# Designing a minibinder against LolA

The target is the outer membrane lipoprotein carrier protein LolA from Bacteroidota.

Target sequence: MITYRTTLHTLLLTAFCLFSLPHLTAQQTNKAVTLLNQASAAYLKAGGINATFTLQLLQASGTKGDLMKGTIKLKGKKFKLEVEDMITWFDGSNQWVYLKQNQEVNVSNPSEEELLMVNPVNVFQLYKHGYASSYQGLKAHNGKQVHAITLTPNDKYSTLKSIVALFDKDNLRPLHISIVNKDQSGTLINIPTYQTGQTYPDNLFIYPAKDYPSNQVIDLRL

Starting binder sequence: DDDDDDDDDLNDLLSYIRKLLRKYDKEKGDELFEKLAEAIEEFKKDNNYIKIIKIMLILKKMKKFAIENGEDPKDAMEKQKEIFEKLAEVLG

Folding the sequences together gives this model.
């Protein structure tokens, strides 16, 4: 096993013109962690959140999937997501996926990886769950200034290359999340509206059988 | 054939999955396999997010089916993960 400690010593010995590169990387990491902590704190203070989003898959070939539009209501770890005729409720432990065309509800306990696929705004948790973060600076995005942060998995065997998150400069709300795999496939998420201060009862995040009748409830919990 | 390497790899994976499901119960295994094959074909047509979720749900049904037929839950979970990863590679 070759450690990067040996590689880092070699880089430090090779050229003084690179003295700023390791230092800038440390500053970029510290800045990113500070901003992510501030964004997480703003999220926790926001109360209930009502957001809209767009989502688009990217194939490794560069081909883009359909542009999907959805809404999500958030309260801490809990969410209710709607995209077309699919509705997902997550109460913090159980996930219900309602497929209207099938008149079917599937119940499961999702893994963290599955929640990343389902909840488009779950970026606030990633820097604490095996990711390195790096600040990429202020950028322009749709006429706004945004903080750009790149998250890279610590697991070198991960199929994920990076996640880029863009936060509004002033209020630190997420505006864009792009997930890119090593094969260049990915997911692009934009969040055009983000309303805070909502009051949501906890039962909003549980499948309400009276309102969404189904022919079958499929329990996939172990 | 050589027209599309991804189609050949997908067909090999689907053949493996069908054989695996039929090992537990021929009729129920075929039914579940046909749902998976249909969901994959729908995903190939429009490459949208909901179709990925449908495929993931069917893979969870396959895991539960295996456990109900005597598979160790840990082995079934590892198999589901392996199948999902292979599908992701083939489908892009």
């Amino acid at each position: 096993m070759i450690t990067y400690r040996t590689t880092l010593h070699t880089l430090l010995l090779t050229a003084f013109c690179l003295f700023s590169l390791p230092h800038l990387t440390a500053q970029q990491t510290n800045k990113a962690v500070t901003l992510l902590n501030q964004a997480s704190a703003a999220y926790l203070k926001a109360g209930g959140i009502n957001a809209t989003f767009t989502l688009q898959l990217l194939q490794a070939s560069g081909t883009k999937g359909d542009l999907m539009k959805g809404t999500i209501k958030l309260k801490g770890k809990k969410f209710k997501l709607e995209v077309e005729d699919m509705i997902t409720w997550f109460d913090g432990s159980n996930q219900w996926v309602y497929l209207k065309q099938n008149q079917e509800v599937n119940v499961s306990n999702p893994s963290e990886e599955e929640l990343l696929m389902v909840n488009p705004v779950n970026v606030f948790q990633l820097y604490k769950h095996g990711y390195a973060s790096s600040y990429q600076g202020l950028k322009a995005h749709n006429g706004k200034q945004v903080h750009a942060i790149t998250l890279t998995p610590n697991d070198k065997y991960s199929t994920l290359k990076s996640i880029v998150a863009l936060f509004d400069k002033d209020n630190l709300r997420p505006l864009h999340i792009s997930i890119v795999n090593k094969d260049q496939s990915g997911t692009l998420i934009n969040i055009p509206t983000y309303q805070t201060g909502q009051t949501y009862p906890d039962n909003l995040f549980i499948y309400p059988a009276k309102d969404y009748p189904s022919n079958q409830v499929i329990d996939l919990r172990l | 054939d050589d027209d599309d390497d991804d189609d050949d790899d997908l067909n090999d994976l689907l053949s493996y999955i069908r054989k695996l499901l039929r090992k537990y119960d021929k009729e129920k295994g075929d039914e579940l396999f046909e749902k998976l094959a249909e969901a994959i074909e729908e995903f190939k047509k429009d490459n949208n997010y909901i179709k990925i979720i449908k495929i993931m749900l069917i893979l969870k049904k396959m895991k539960k089916f295996a456990i109900e037929n005597g598979e160790d839950p840990k082995d079934a979970m590892e198999k589901q993960k392996e199948i999902f990863e292979k599908l992701a590679e083939v489908l892009g």

All structures and binding outcomes here are computed by a model, not measured.

## Helix 3 and the binder's tail

What happens if the binder's isoleucine 67 changes to serine and glycine 92 to aspartate?

This mutant ranks far worse than the baseline, which is the starting design. The model cannot place it reliably, so its contacts are unknown. In the baseline, Ile67 on helix 3 rests against target Leu222, and the terminal Gly92 grazes target Gln59, Ala60 and Ser185. Losing a hydrophobic contact or adding charge near target Asp183 could be responsible.

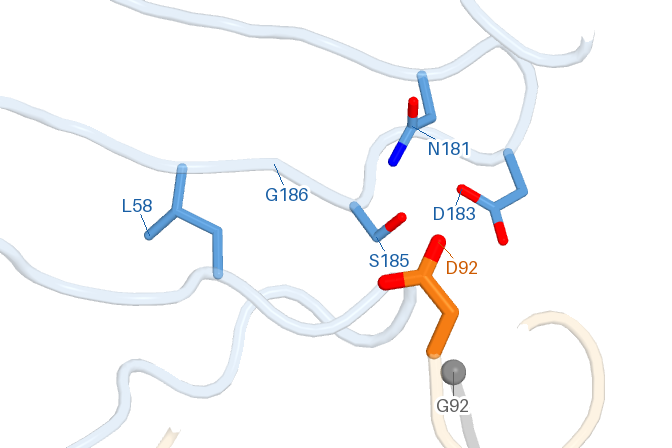
Glycine 92 to aspartate, laid onto the baseline's pose near target Asn181, Asp183 and Ser185, with the old side chain gray, the new one orange and target residues blue. In every panel, a dashed line is a polar contact in that particular model; only those that persist from model to model count as bonds in the text.

How does the binder fare with tyrosine 49 to alanine and lysine 60 to glutamine?

Predicted binding is greatly reduced. On helix 3, Tyr49 lies against target Leu55 and hydrogen-bonds to the backbone of target Met117 and Val118, whereas alanine reaches only target Leu57. Gln60 keeps the lysine's contact with target Leu220 but loses its hydrogen bond to Ser108 and salt bridge to Glu114. Stripping a large side chain from a hydrophobic patch is a plausible cause, though neither change is tested alone.

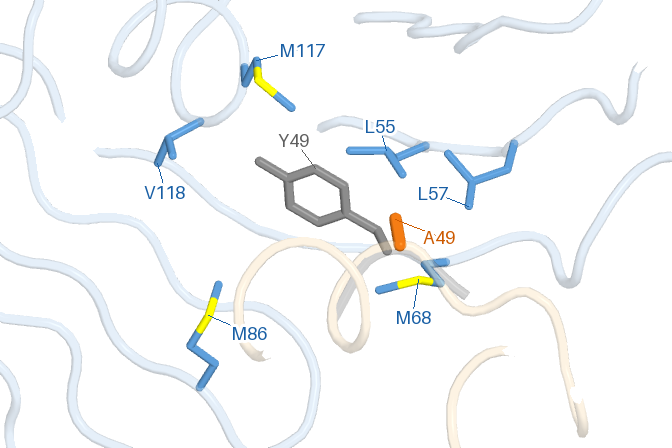
Tyrosine 49 to alanine, with target Leu55, Leu57, Met117 and Val118.

What follows from aspartate 46 to asparagine, isoleucine 50 to lysine and lysine 54 to threonine?

The mutant is much less likely to bind, by the model, and docks differently. Loop residue Asn46 sheds a like-charge clash with target Asp66 but finds no steady partner. On helix 3, position 50 abandons target Met68, Val83, Glu84 and Met86 for a salt bridge with Asp85, while position 54 trades target Leu99 for a hydrogen bond to Glu104. The new polar links apparently cannot replace the hydrophobic packing.

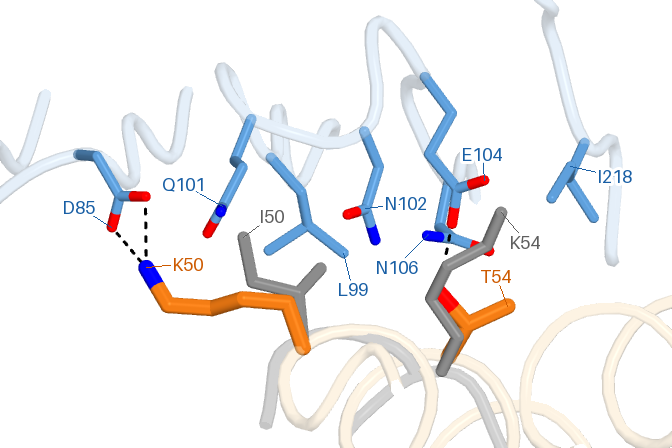
Isoleucine 50 to lysine and lysine 54 to threonine, with the old binder laid onto the new pose near target Asp85, Leu99 and Glu104.

What about isoleucine 50 to valine with glycine 92 to asparagine?

Predicted binding is essentially unchanged, and the baseline stays. Valine keeps target Val83 and Met86 but lets go of Met68 and Glu84, while Asn92 hydrogen-bonds to target Asp183 and Ser185. A smaller branched hydrophobe seems acceptable at position 50, although a loss and a gain could be cancelling.

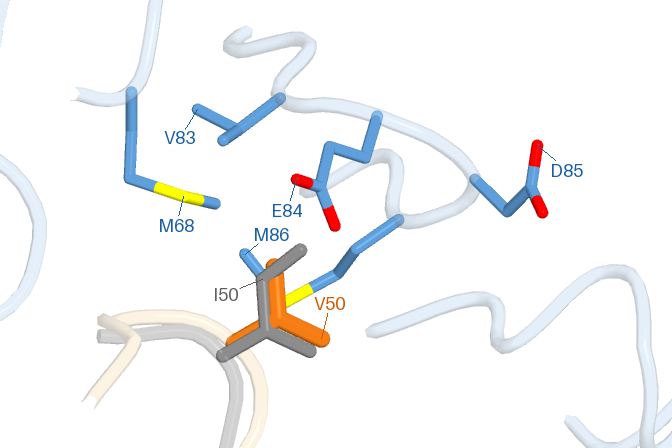
Isoleucine 50 to valine, with target Met68, Val83, Glu84 and Met86.

How do tyrosine 49 to aspartate and isoleucine 52 to lysine compare with the baseline?

Together they are expected to hurt badly. Asp49 touches target Leu55 and Leu57 and hydrogen-bonds to Thr187, but the tyrosine's backbone bonds are gone. Nearby on helix 3, Lys52 loses the isoleucine's contact with target Leu57, which binder Phe43 now meets. Charged groups probably suit this greasy surface poorly, since burying them means giving up water.

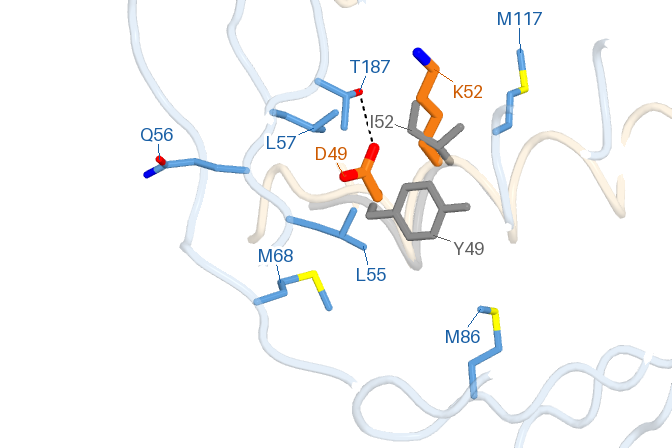
Tyrosine 49 to aspartate and isoleucine 52 to lysine, with target Leu55, Leu57, Met117 and Thr187.

Where does the design land with lysine 63 to tyrosine, phenylalanine 84 to leucine and glycine 92 to asparagine?

It ranks far worse, and its pose shifts. Tyr63 on helix 3 leans more fully on target Leu222, but binder Lys64 loses target Leu220. Position 84 on helix 4 leaves target Met117 and only skims Leu12 and Phe16, while Asn92 brushes target His9. Asn92 was tolerated earlier, so suspicion falls on the other changes.

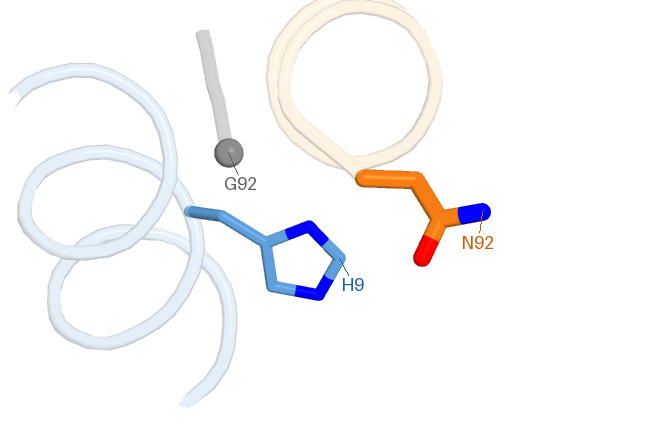
Glycine 92 to asparagine, with the old binder laid onto the new pose near target His9.

## Along helix 3 and its neighbors

What is the effect of aspartate 46 to glutamine, isoleucine 52 to threonine and lysine 64 to histidine?

The mutant ranks about level with the baseline and is not kept. Gln46 replaces the repulsion from target Asp66 with a hydrogen bond, but Thr52 only grazes target Leu57 and Met117. His64, on helix 3, stays against target Leu220 without the lysine's bond to the Asp219 backbone. These positions appear to have some latitude, or the effects offset one another.

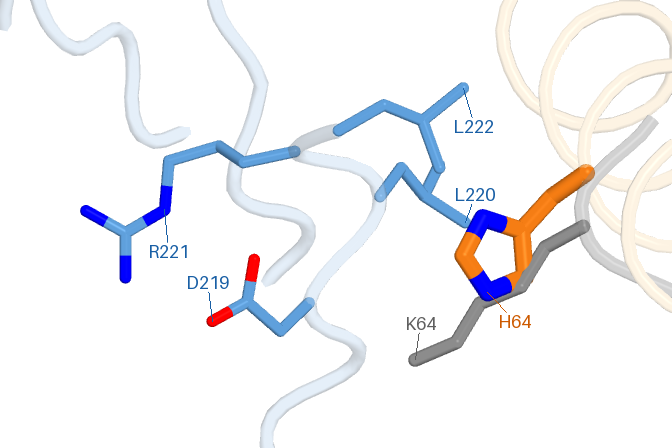
Lysine 64 to histidine, with target Asp219, Leu220, Arg221 and Leu222.

Suppose tyrosine 49 changes to proline, isoleucine 50 to leucine and lysine 64 to arginine: what then?

Predicted binding is sharply reduced, and no dependable pose emerges. Proline cannot supply the tyrosine's reach toward target Leu55, Met117 and Val118, and it may distort the start of helix 3. That makes it a likelier culprit than the two conservative changes, though this remains an inference.

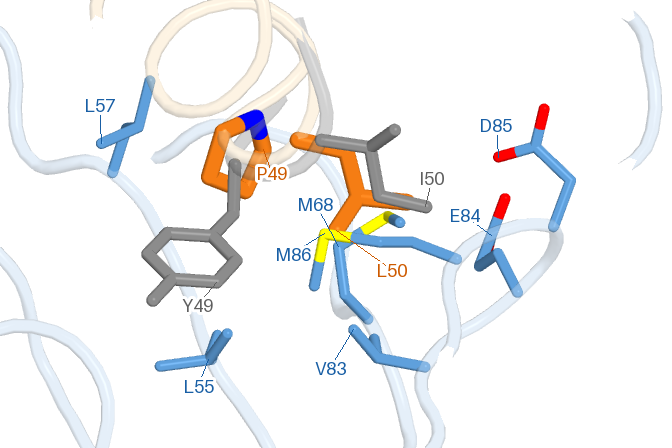
Isoleucine 50 to leucine and tyrosine 49 to proline, with target Leu55, Met68, Val83 and Met86.

How does the model judge isoleucine 50 to proline, isoleucine 52 to glycine and lysine 64 to arginine?

This mutant ranks worse, with a shifted pose. Pro50 still meets target Met68, Val83 and Met86, but Gly52 loses target Leu57, and Arg64 keeps target Leu220 without bonding to Asp219. Proline and glycine can both weaken a helix, which may matter as much as the missing contacts.

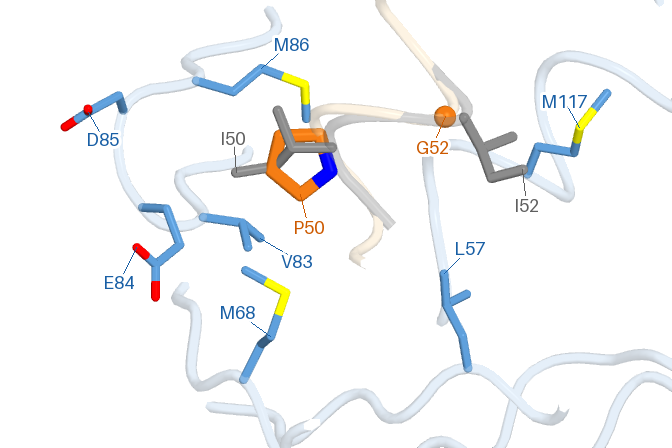
Isoleucine 50 to proline and isoleucine 52 to glycine, with target Leu57, Met68, Val83 and Met86.

What comes of changing the binder's leucine 57 to histidine and phenylalanine 84 to methionine?

The pair is expected to hurt. His57, midway along helix 3, meets target Val97 and Asn106 as leucine does, but is more polar. Met84 loses target Met117, and binder Ile50 slips off target Val83, although Tyr49 gains target Leu57 and Met68. Both replacements of Phe84 forfeit Met117, suggesting that its ring is useful, but neither is tested alone.

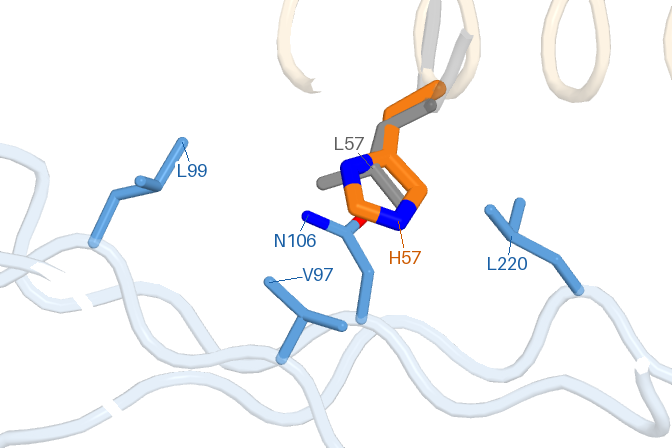
Leucine 57 to histidine, with target Val97, Leu99 and Asn106.

What do aspartate 46 to tryptophan, asparagine 47 to glutamate and isoleucine 53 to glutamine do?

By the model, binding becomes much less likely, with no trustworthy placement to inspect. In the baseline, loop residue Asn47 touches target Gln59, and Ile53 on helix 3 sits against target Met86. A bulky ring, a new acid near target Asp66 or a polar group facing Met86 could each be unfavorable.

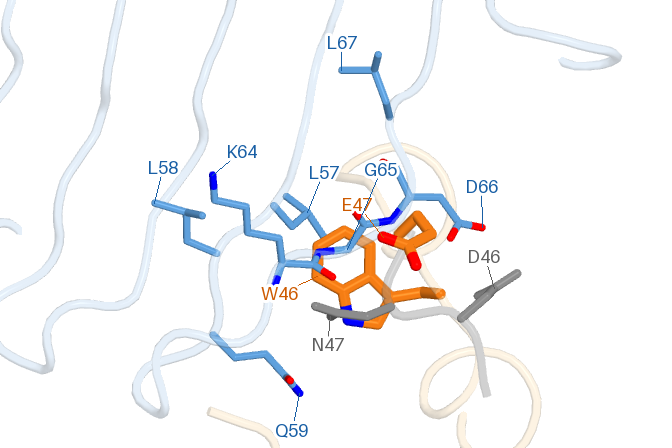
Aspartate 46 to tryptophan and asparagine 47 to glutamate, laid onto the baseline's pose near target Gln59, Gly65 and Asp66.

How does the binder respond to isoleucine 53 to phenylalanine, lysine 54 to arginine and lysine 61 to arginine?

It ranks far worse and shifts on the target. Phe53 hardly reaches target Met86. Arg54 leaves target Leu99 for Asn106 and a salt bridge with Glu104, while Arg61 gives up its predecessor's bridge to Glu104 and lies against target Leu220 and Leu222. Other binder residues lose target Val83 and Met117. The larger side chains may pry helix 3 from its seat despite their similar chemistry.

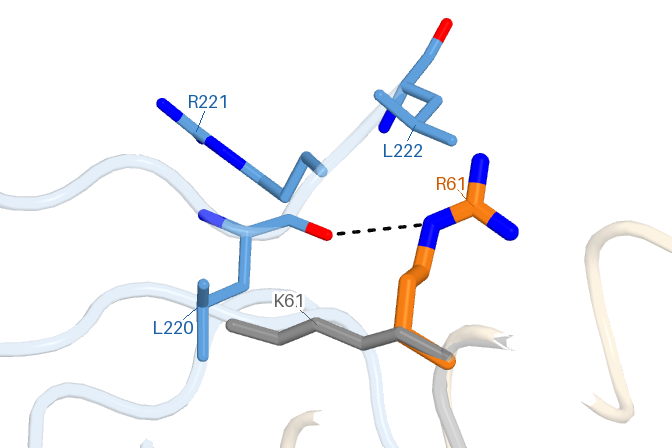
Lysine 61 to arginine, with the old binder laid onto the new pose near target Leu220, Arg221 and Leu222.

## The edges of the interface

What results from isoleucine 67 to valine and glycine 92 to alanine?

Predicted binding is improved, and this mutant becomes the baseline. Val67 retains target Leu222, while Ala92 lightly touches target Gln59, Ala60 and Asp183. Binder Lys63 now settles against Leu222, and Lys64 gains a hydrogen bond to the target Arg221 backbone. Valine may let the target's tail nestle closer, but the credit cannot be divided between the changes.

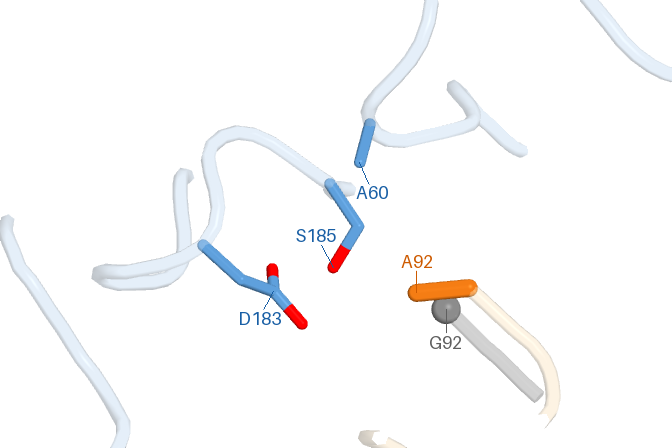
Glycine 92 to alanine, with target Ala60, Asp183 and Ser185.

What happens with asparagine 47 to isoleucine, isoleucine 50 to valine and alanine 88 to serine?

The mutant ranks better, and all three changes are carried forward. Ile47 keeps target Gln59, adds Leu57 and Gly65, and forms a backbone-to-backbone hydrogen bond with Asp66. Val50 holds target Met68, Val83 and Met86, and binder Tyr49 gains the last two. Ser88 on helix 4 skims target Asp183, as alanine did. The loop's broader hydrophobic contact is a plausible explanation, though it is not isolated.

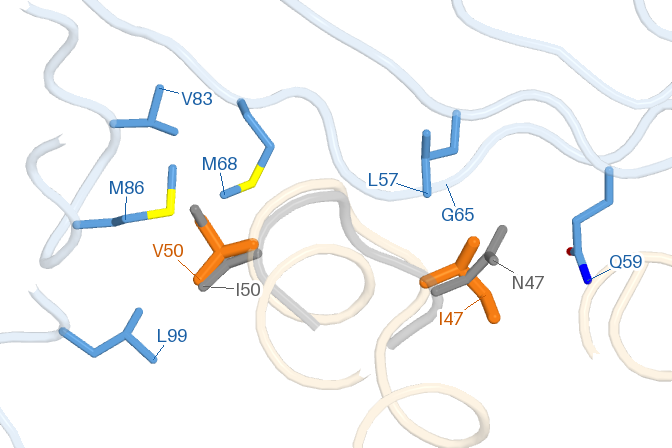
Isoleucine 50 to valine and asparagine 47 to isoleucine, with target Leu57, Gln59, Gly65, Met68, Val83 and Met86.

How do proline 73 to lysine and alanine 92 to asparagine fare?

Predicted binding is about the same, so neither is kept. Lys73 on helix 4 makes fuller contact with target Leu222 than proline does. Asn92 rests against target Ser185 but loses the backbone bond that Ala92 makes to target Ala60 in this baseline. Such exchanges at the rim seem to matter little.

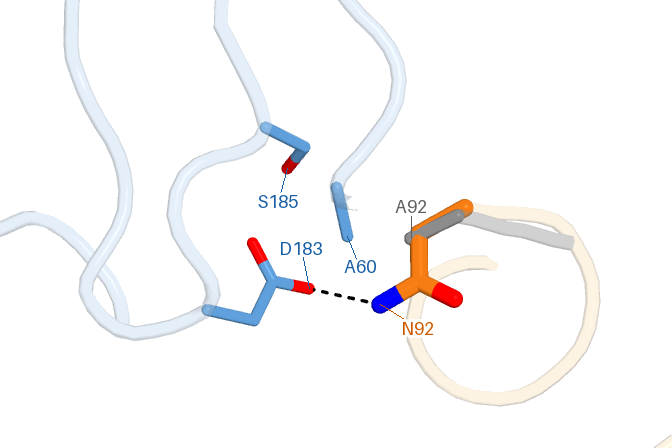
Alanine 92 to asparagine, with target Ala60, Asp183 and Ser185.

## Around binder position 49

What is the outcome of aspartate 7 to glutamate and tyrosine 49 to phenylalanine?

The ranking hardly moves, and the baseline stands. Position 7 on helix 1 has no steady target contact either way. Phe49 lies against target Leu55, Met86 and Met117, without the tyrosine's Val83 contact or backbone hydrogen bonds. The hydroxyl therefore appears dispensable.

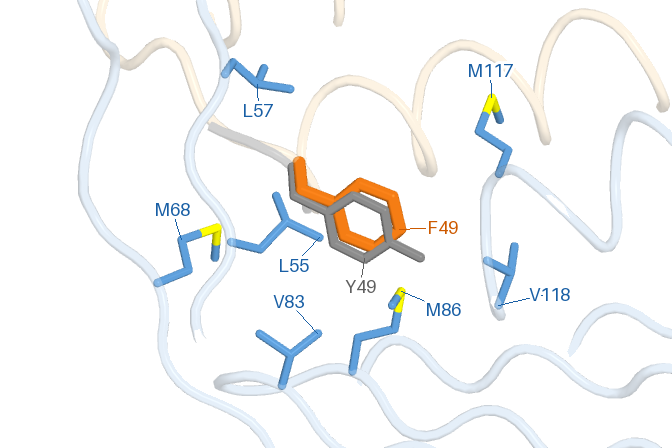
Tyrosine 49 to phenylalanine, with target Leu55, Met86, Met117 and Val118.

What about tyrosine 49 to isoleucine, lysine 60 to alanine and alanine 92 to leucine?

Predicted binding is roughly unchanged, and the changes are set aside. Ile49 keeps only target Leu55. Ala60 on the binder touches target Leu220 but loses the links to Ser108 and Glu114. Leu92 preserves the backbone bond to target Ala60, and binder Asn48 gains a hydrogen bond to target Asp66. The contacts do not fully explain this tolerance, but in this background neither a ring at 49 nor a charge at 60 seems essential.

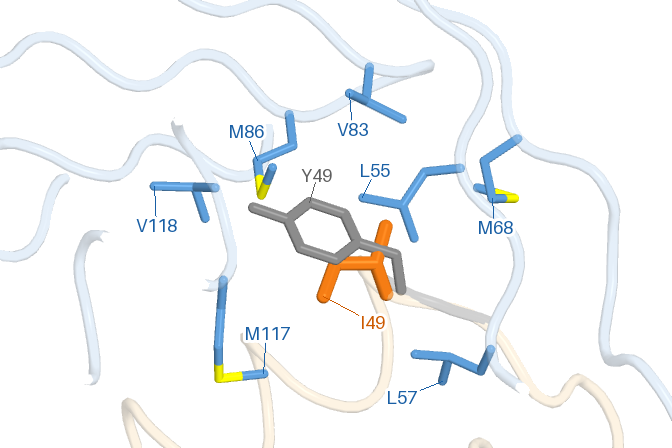
Tyrosine 49 to isoleucine, with target Leu55, Val83, Met86 and Met117.

## What the target wants

The best design overall carries Ile47, Val50, Val67, Ser88 and Ala92. It ranks better than the start, and its interface is confidently predicted.

Final binder sequence: DDDDDDDDDLNDLLSYIRKLLRKYDKEKGDELFEKLAEAIEEFKKDINYVKIIKIMLILKKMKKFAVENGEDPKDAMEKQKEIFEKLSEVLA

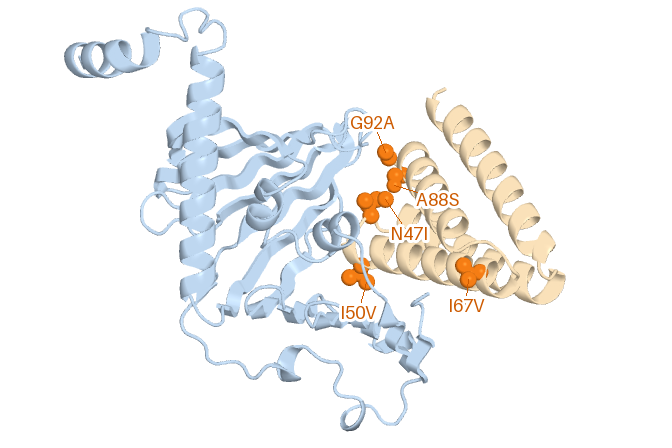
The whole final complex, with the target pale blue, the binder pale orange and side chains that differ from the start as orange spheres.

The predictions favor a hydrophobic face on helix 3 and the loop before it, covering target Leu55, Leu57, Met68, Val83 and Met86. On the binder, that means isoleucine at 47, a sizeable hydrophobe at 49 (tyrosine, phenylalanine or isoleucine), valine or isoleucine at 50, and isoleucine at 53. Binder Leu57 against target Val97 and Phe84 against target Met117 look worth keeping, as do Lys54 against target Leu99 and Lys61 paired with target Glu104. Val67 suits target Leu222, while positions 60 and 92 allow some variety.

The predictions disfavor mutants with charges at 49, 50 or 52, alanine at 49, proline or glycine early in helix 3, or bulkier residues at 53, 54 and 61 together. Since the changes come in combinations, these patterns are firmer than the verdict on any single residue.